# Side-chain replacements in a nanobody against serine/threonine-protein kinase B

The target was serine/threonine-protein kinase B from Enterobacterales, possibly a single domain of it.

Target sequence: MRSANLANCLLDGADFKDALLMNANFLSSSLMNVDMRNARLSGAYFSGSNIEGSNFSGADFFDANFDKTNLKGANLNGTRIETASFTDAIYDKDTVWPVGFSPENKGARIVL

Starting nanobody, numbered sequentially rather than by an antibody scheme: EVQLVESGGGLVQAGGSLRLSCVASGITVDENSLAWYRQPPGNERDWVATIVGDMTLYADSVKGRFTVSRDNAKNTLYLQMNSLEPEDTATYYCWDIDNQIWGQGTLVTVSS

Modelled complex:
């Protein structure tokens, strides 16, 4: 199966619930308020994208890359998040993280 | 050379239907990630629909009314637009995500 290429796209509000997005490329895409519940995101690449307000609950984040991603207001309560990269990502008080995960230890920064 | 040529636009009354075509050359619609965007008069280009592999995605404003599809034999991407509203008035563009190539656009005018 060919990996999805969705780089540099405007996809705000899109429905990716239950989607198979292994190794998908979302580089520099706008993904505000998307539904990513239960998505398979192993190896997916979100670098430079905006996922503000998006719902990733139940997603599988194995080796996903969220470097330099806007995570404000996103729900990231999924699985295997400890394997994902968050270097220079930003989040806020409304961002939901799995219990016990420390985004600052992965290089993410909280903003007001 | 990758080229995308849209057609099928025109004047339609609210509640009506149109089907837009995007004939591709230099790529195959079967193997490329493709999208429809629209630019309402005096506004920025907005995302409408994306087809990537077997996955179809729609902006909230068109979900349930518009359908994107392929015809591989004709190397053509379609946008079926039903229940048209005046707010759907725009120039509609086909976009090749992989090669970052736009078509010339086709104008859709929906009168009240």
């Amino acid at each position: 199966m060919r990996s999805a290429n969705l780089a540099n796209c405007l996809l705000d509000g899109a429905d990716f619930k239950d989607a198979l997005l292994m190794n998908a490329n979302f580089l520099s895409s706008s993904l505000m308020n998307v539904d990513m519940r239960n998505a398979r995101l192993s190896g997916a690449y979100f670098s430079g994208s905006n996922i503000e307000g998006s719902n990733f609950s139940g997603a599988d984040f194995f080796d996903a890359n969220f470097d330099k991603t806007n995570l404000k207001g996103a729900n990231l309560n999924g699985t295997r998040i400890e394997t994902a990269s968050f270097t220079d990502a930003i989040y806020d008080k409304d961002t939901v993280w799995p219990v016990g995960f420390s985004p600052e230890n992965k290089g993410a920064r909280i903003v007001l | 050379e990758v080229q995308l040529v849209e057609s099928g636009g025109g004047l339609v009354q609210a509640g009506g239907s149109l089907r837009l075509s995007c004939v591709a050359s230099g790529i195959t619609v079967d193997e490329n990630s493709l999208a429809w965007y629209r630019q309402p008069p005096g506004n920025e280009r907005d995302w409408v629909a994306t087809i990537v592999g077997d996955m179809t995605l729609y902006a909230d404003s068109v979900k349930g009314r518009f359908t994107v599809s392929r015809d591989n034999a004709k190397n053509t991407l379609y946008l079926q637009m039903n229940s048209l509203e005046p707010e759907d008035t725009a120039t509609y563009y086909c976009w090749d995500i992989d090669n970052q190539i736009w078509g010339q656009g086709t104008l859709v005018t929906v009168s009240s």

Nothing was measured at the bench: every structure and outcome here was a computational prediction.

## S33D and T50G

The first candidate changed the nanobody's Ser33 in CDR1, which hydrogen-bonded to the backbone of target Asn5, and Thr50 in CDR2, which grazed target Leu6 and Leu11. Predicted binding was far weaker, with no reliable placement on the target, so the starting nanobody remained the working design. Aspartate cannot donate a hydrogen bond as serine does, which may have mattered, although the glycine could also have been responsible.

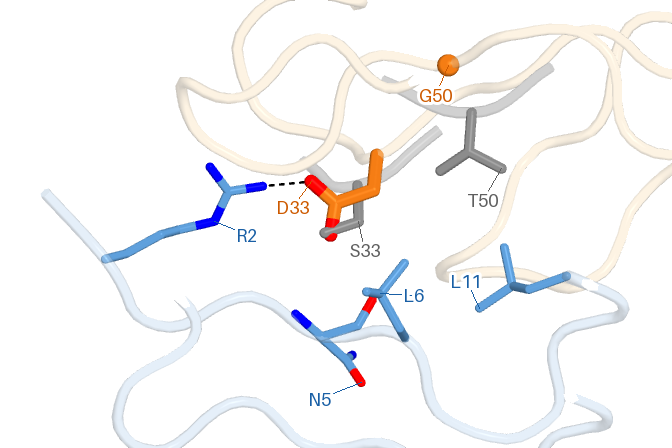
S33D and T50G, with old side chains in gray, new ones in orange, and target Arg2, Asn5, Leu6 and Leu11 in blue. Here and below, any dashes link polar atoms that lie close in one sampled model; a bond that most other predictions lack is treated as absent in the text.

## N32D and Y58G

Binder Asn32 in CDR1 only brushed target Arg2, and Tyr58 in CDR2 had no lasting target contact. Together, the replacements were predicted to impair binding severely. Those contacts did not explain the loss, though exchanging an aromatic ring for glycine might have loosened the nanobody's own structure.

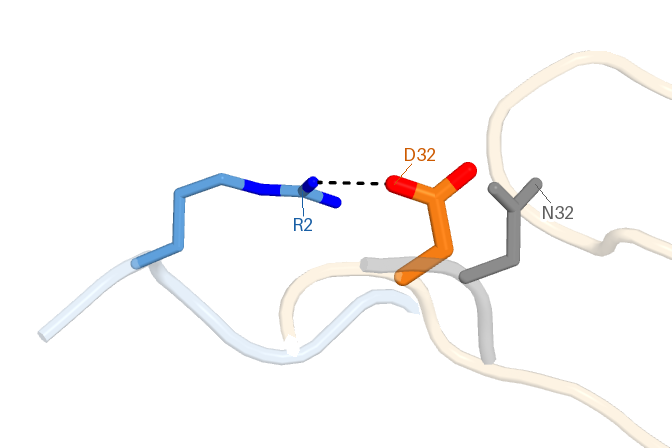
N32D shown with target Arg2.

## N32S and L57R

Here binder Asn32, at the edge of target Arg2, became serine, while CDR2's Leu57, which rested against target Phe16, became arginine. Predicted binding fell sharply, and no convincing complex emerged. A charge beside a nonpolar ring was a plausible cause, but the two replacements were not separated.

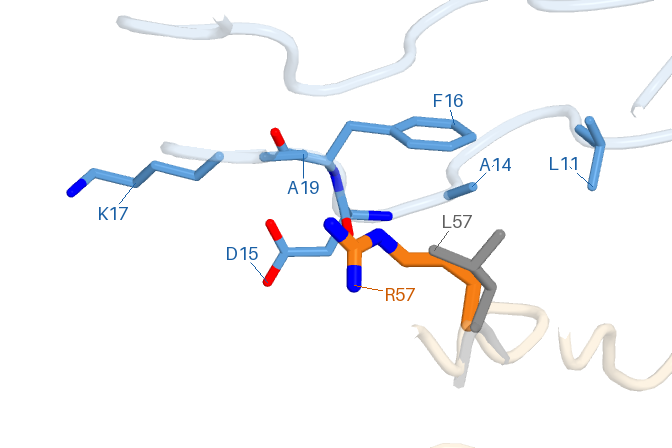
L57R overlaid on the earlier pose, with target Leu11, Asp15 and Phe16.

## T50R and I97L

Binder Thr50 lightly touched target Leu6 and Leu11, and Ile97 in CDR3 nestled against target Asn5, Leu6 and Cys9. With both replaced, predicted binding was much weaker. The long arginine may have lacked room, or leucine's different branching may have spoiled the CDR3 fit.

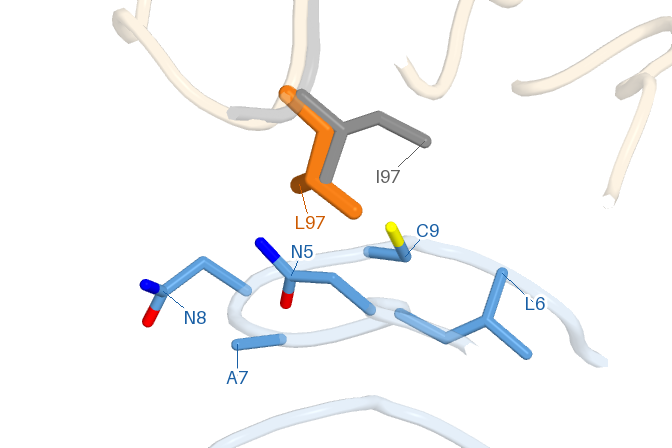
I97L overlaid on the earlier pose, with target Asn5, Leu6 and Cys9.

## D98Q

Asp98 in the binder's CDR3 formed a salt bridge with target Arg2 and a hydrogen bond to target Asn5. This replacement alone was predicted to impair binding greatly, leaving no trustworthy pose. Glutamine can still hydrogen-bond, so aspartate's charge, shorter reach or both probably mattered.

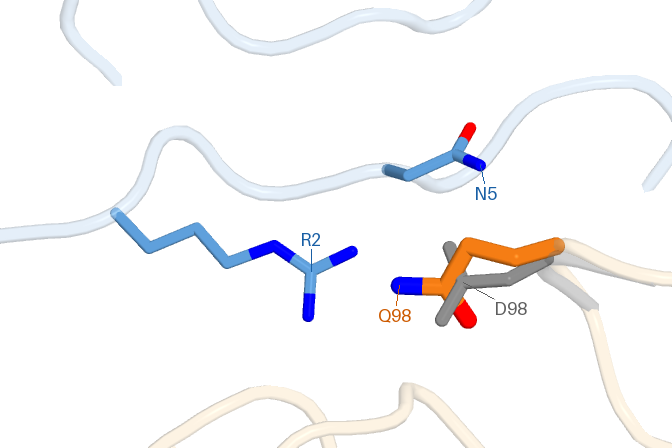
D98Q overlaid on the earlier pose, with target Arg2 and Asn5.

## D54G and D98L

This candidate removed two binder aspartates: Asp54 in CDR2, without a consistent target partner, and Asp98, the partner of target Arg2 and Asn5. Far weaker predicted binding followed. Leucine's side chain can form neither polar interaction, a likely explanation, though D54G may have contributed.

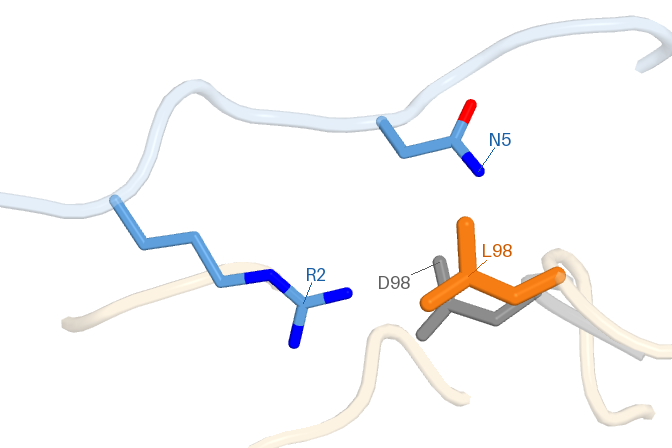
D98L overlaid on the earlier pose, with target Arg2 and Asn5.

## T56E and I97V

Binder Thr56 in CDR2 had no regular contact with the target, whereas Ile97 lay against target Asn5, Leu6 and Cys9. The pair was predicted to improve binding, and both replacements entered the working design.

Val97 kept the same partners with one carbon fewer, and Glu56 remained unengaged. Elsewhere, binder Lys63 gained a hydrogen bond to the backbone of target Gly13, and binder Trp95 settled against target Cys9. The smaller valine may have let the surfaces sit closer, but its effect was not isolated from that of T56E.

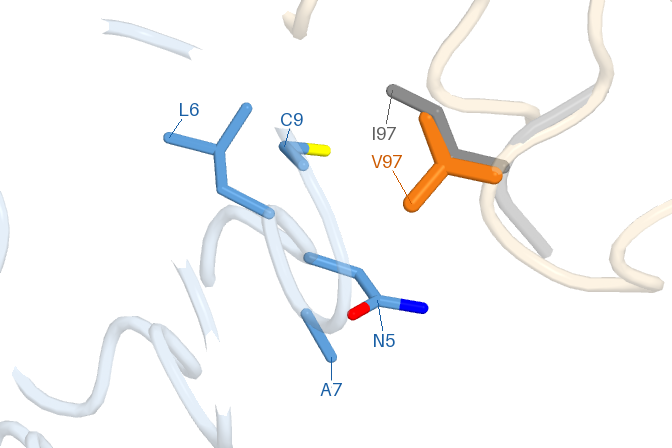
I97V shown with target Asn5, Leu6, Ala7 and Cys9.

## T50L, M55W, L57I and V97I

In CDR2, Thr50 skimmed target Leu6 and Leu11, Met55 leaned on target Leu21, and Leu57 met target Phe16. Binder Val97, against target Asn5, Leu6 and Cys9, reverted to isoleucine. Predicted binding was far weaker than for the working design, with no credible pose. Isoleucine had been accommodated at the start, so the reshaped CDR2 was the likelier problem.

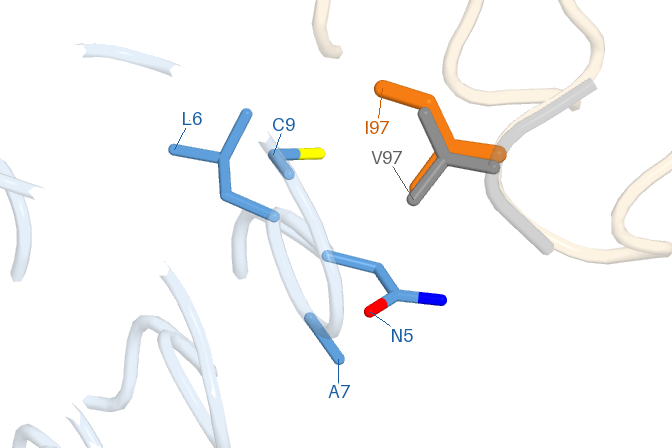
V97I shown with target Asn5, Leu6, Ala7 and Cys9.

## E31D and D98Y

In the working design, CDR1's Glu31 only just reached target Arg2, and binder Asp98 retained its hydrogen bond to target Asn5 without the earlier salt bridge. These replacements were predicted to impair binding heavily. A bulky tyrosine probably could not reproduce aspartate's geometry, and shortening Glu31 may have added to the loss.

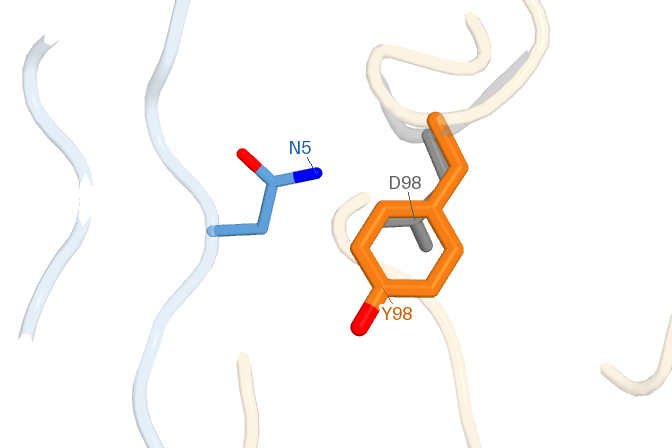
D98Y overlaid on the earlier pose, with target Asn5.

## G53Q

Gly53 in the binder's CDR2 made only glancing contact with target Met1. With glutamine there, predicted binding was stronger, and the replacement was carried forward.

Gln53 lay against target Met1 and Ala4 and hydrogen-bonded to the backbone of target Arg2, while binder Trp95 lost its contact with target Cys9. A polar side chain apparently suited this spot because it could fill empty space and reach an exposed stretch of backbone.

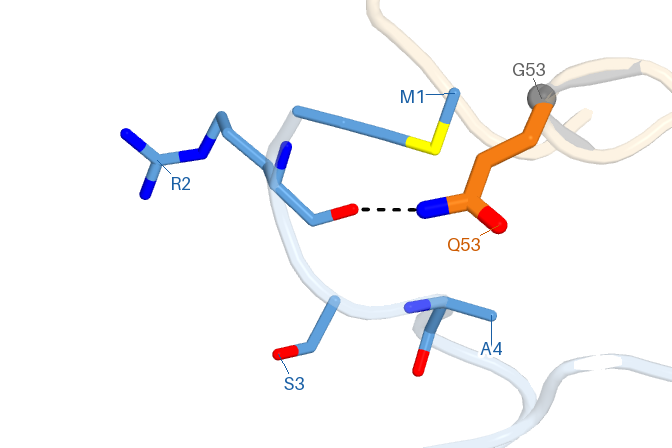
G53Q shown with target Met1, Arg2, Ser3 and Ala4.

## Q53D, L57I, D98Q and Q100K

Binder Gln53 engaged target Met1, Arg2 and Ala4, Leu57 touched target Phe16, Asp98 bonded to target Asn5, and CDR3's Gln100 grazed target Ala7 and Asn8. Replacing all four made predicted binding much weaker. D98Q had already been damaging alone and may have sufficed here, so little could be inferred about the others.

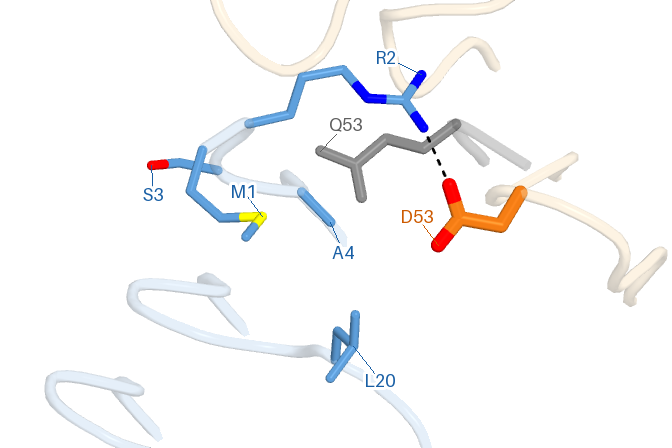
Q53D shown with target Met1, Arg2, Ser3 and Ala4.

## T28D, N32D, Q53N and N99S

Thr28 and Asn32 in CDR1 and Asn99 in CDR3 had no persistent target contacts, while binder Gln53 met target Met1, Ala4 and the Arg2 backbone. Predicted binding was stronger, and all four replacements joined the working design.

The shorter Asn53 kept the backbone hydrogen bond but gave up the packing, and binder Trp95 now rested on target Asn8 and Cys9. Extra negative charge in CDR1 may have complemented target Arg2, though no single replacement could be credited. N32D was evidently tolerated here, pointing toward Y58G as the trouble in their earlier pairing.

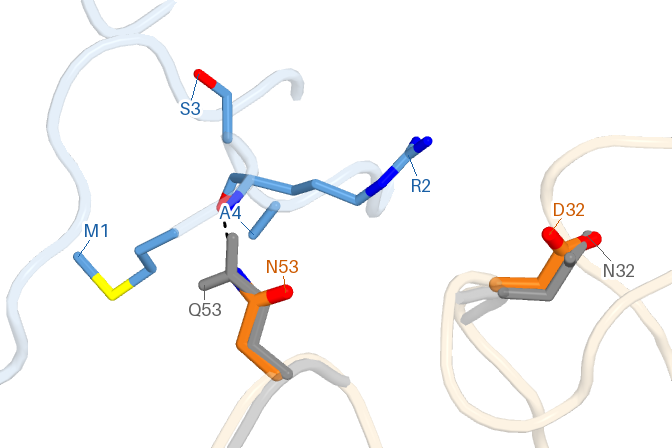
Q53N and N32D shown with target Met1, Arg2, Ser3 and Ala4.

## D98T

Binder Asp98 still hydrogen-bonded to target Asn5. Threonine in its place was predicted to impair binding drastically, and no dependable complex formed. Since both a small and a longer neutral polar residue had fared poorly, the carboxylate itself seemed important.

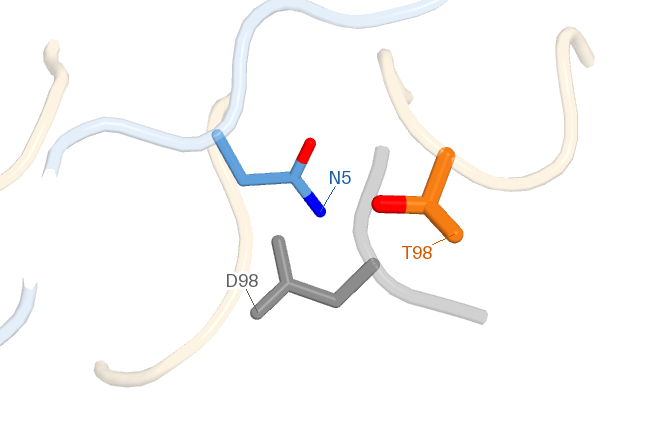
D98T shown with target Asn5.

## E31D, N53H, W95F and D98A

Binder Glu31 by now formed a salt bridge with target Arg2, whose backbone bonded to binder Asn53. In CDR3, Trp95 covered target Asn8 and Cys9, and Asp98 held target Asn5. Predicted binding dropped steeply. Losing Asp98 was again a likely cause, although each of the other replacements also altered a contact residue.

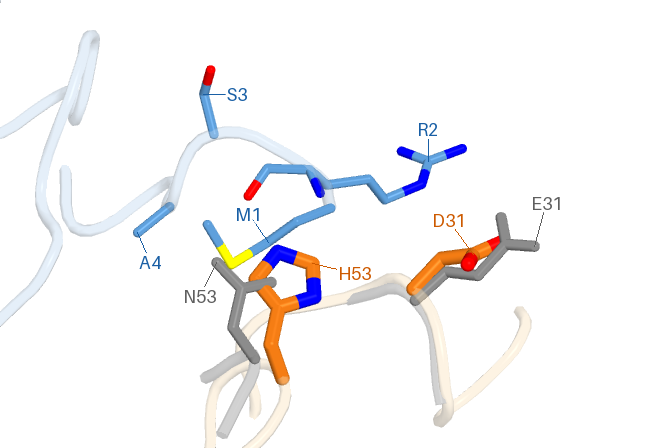
N53H and E31D overlaid on the earlier pose, with target Met1, Arg2, Ser3 and Ala4.

## S33T

Binder Ser33, hydrogen-bonded to the backbone of target Asn5, became threonine. Predicted binding was essentially unchanged, and the working design kept serine. Thr33 preserved the bond, presumably through its hydroxyl, while binder Val97 lost contact with target Leu6 at no evident net cost.

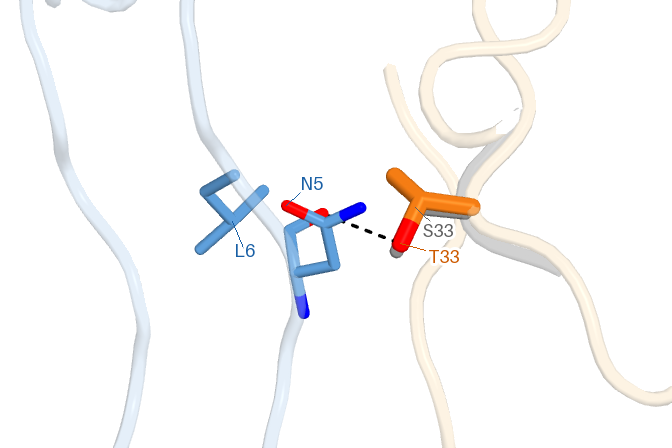
S33T shown with target Asn5 and Leu6.

## V52M and V97N

Val52 in CDR2 sat against target Ala4 and Leu6, and binder Val97 against target Asn5, Leu6 and Cys9. This candidate's predicted binding was far weaker, its position on the target uncertain. Methionine may have crowded one side of target Leu6, or asparagine may have brought an unpaired polar group to the other.

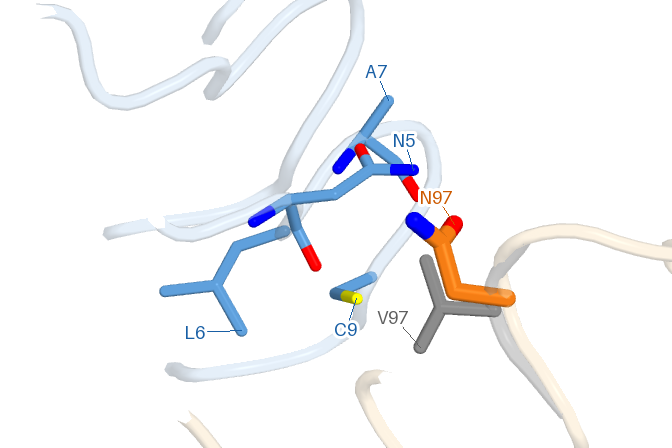
V97N overlaid on the earlier pose, with target Asn5, Leu6 and Cys9.

## L57F

Binder Leu57, in contact with target Phe16, became phenylalanine. The replacement was predicted to impair binding severely, with no reliable pose remaining. Being hydrophobic was therefore not enough: the larger, rigid ring probably did not fit where leucine had.

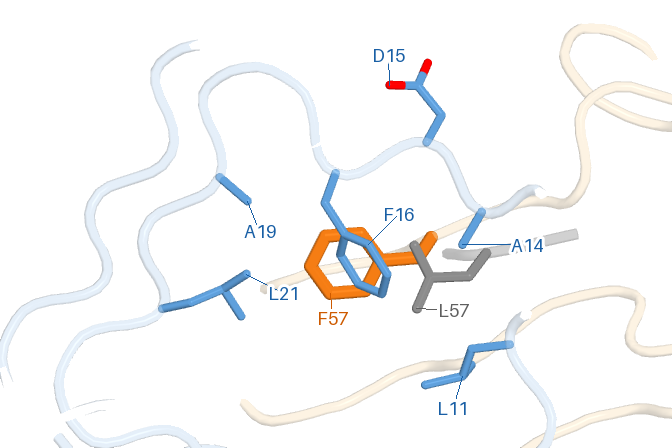
L57F shown with target Leu11, Phe16 and Leu21.

## The final design and what the target wants

The best design was the candidate that added T28D, N32D, Q53N and N99S. Relative to the start, it carried T28D, N32D, G53N, T56E, I97V and N99S. Its predicted binding was far stronger, and its interface was confidently modelled.

Final sequence: EVQLVESGGGLVQAGGSLRLSCVASGIDVDEDSLAWYRQPPGNERDWVATIVNDMELYADSVKGRFTVSRDNAKNTLYLQMNSLEPEDTATYYCWDVDSQIWGQGTLVTVSS

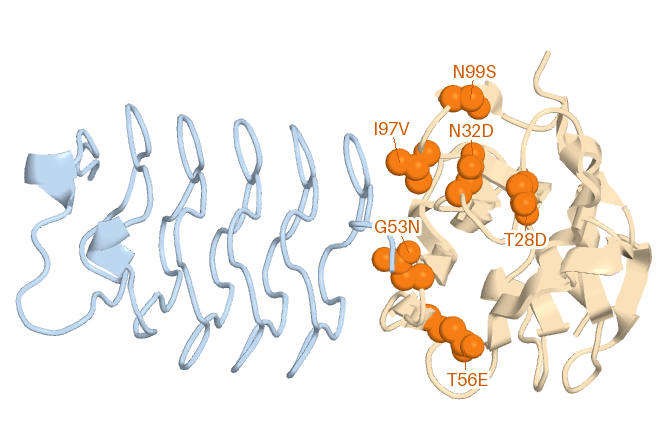
The final complex, with the target in pale blue, the binder in pale orange, and side chains that differ from the start as orange spheres.

The predictions favored a binder that met the target's loops from Met1 to Leu21 with well-placed polar groups and snug nonpolar ones. Binder Asp98, facing target Asn5, was the clearest requirement, as every candidate lacking it fared far worse. A small hydroxyl residue at binder position 33 and an amide at 53 suited the target's backbone, while binder Glu31 paired with target Arg2.

For packing, the predictions favored binder Leu57 against target Phe16 and compact valines at 52 and 97 around target Leu6. Binder Met55 and Trp95 extended this surface. Framework Tyr37 and Trp47, never varied, covered target Leu10, with Trp47 also reaching target Leu11 and Ala14.

The predictions argued most directly against replacing binder Asp98 or putting phenylalanine at 57. Changing Thr50, adding charge at 33 or 57, and removing Tyr58 also looked risky, though that evidence came only from combined replacements.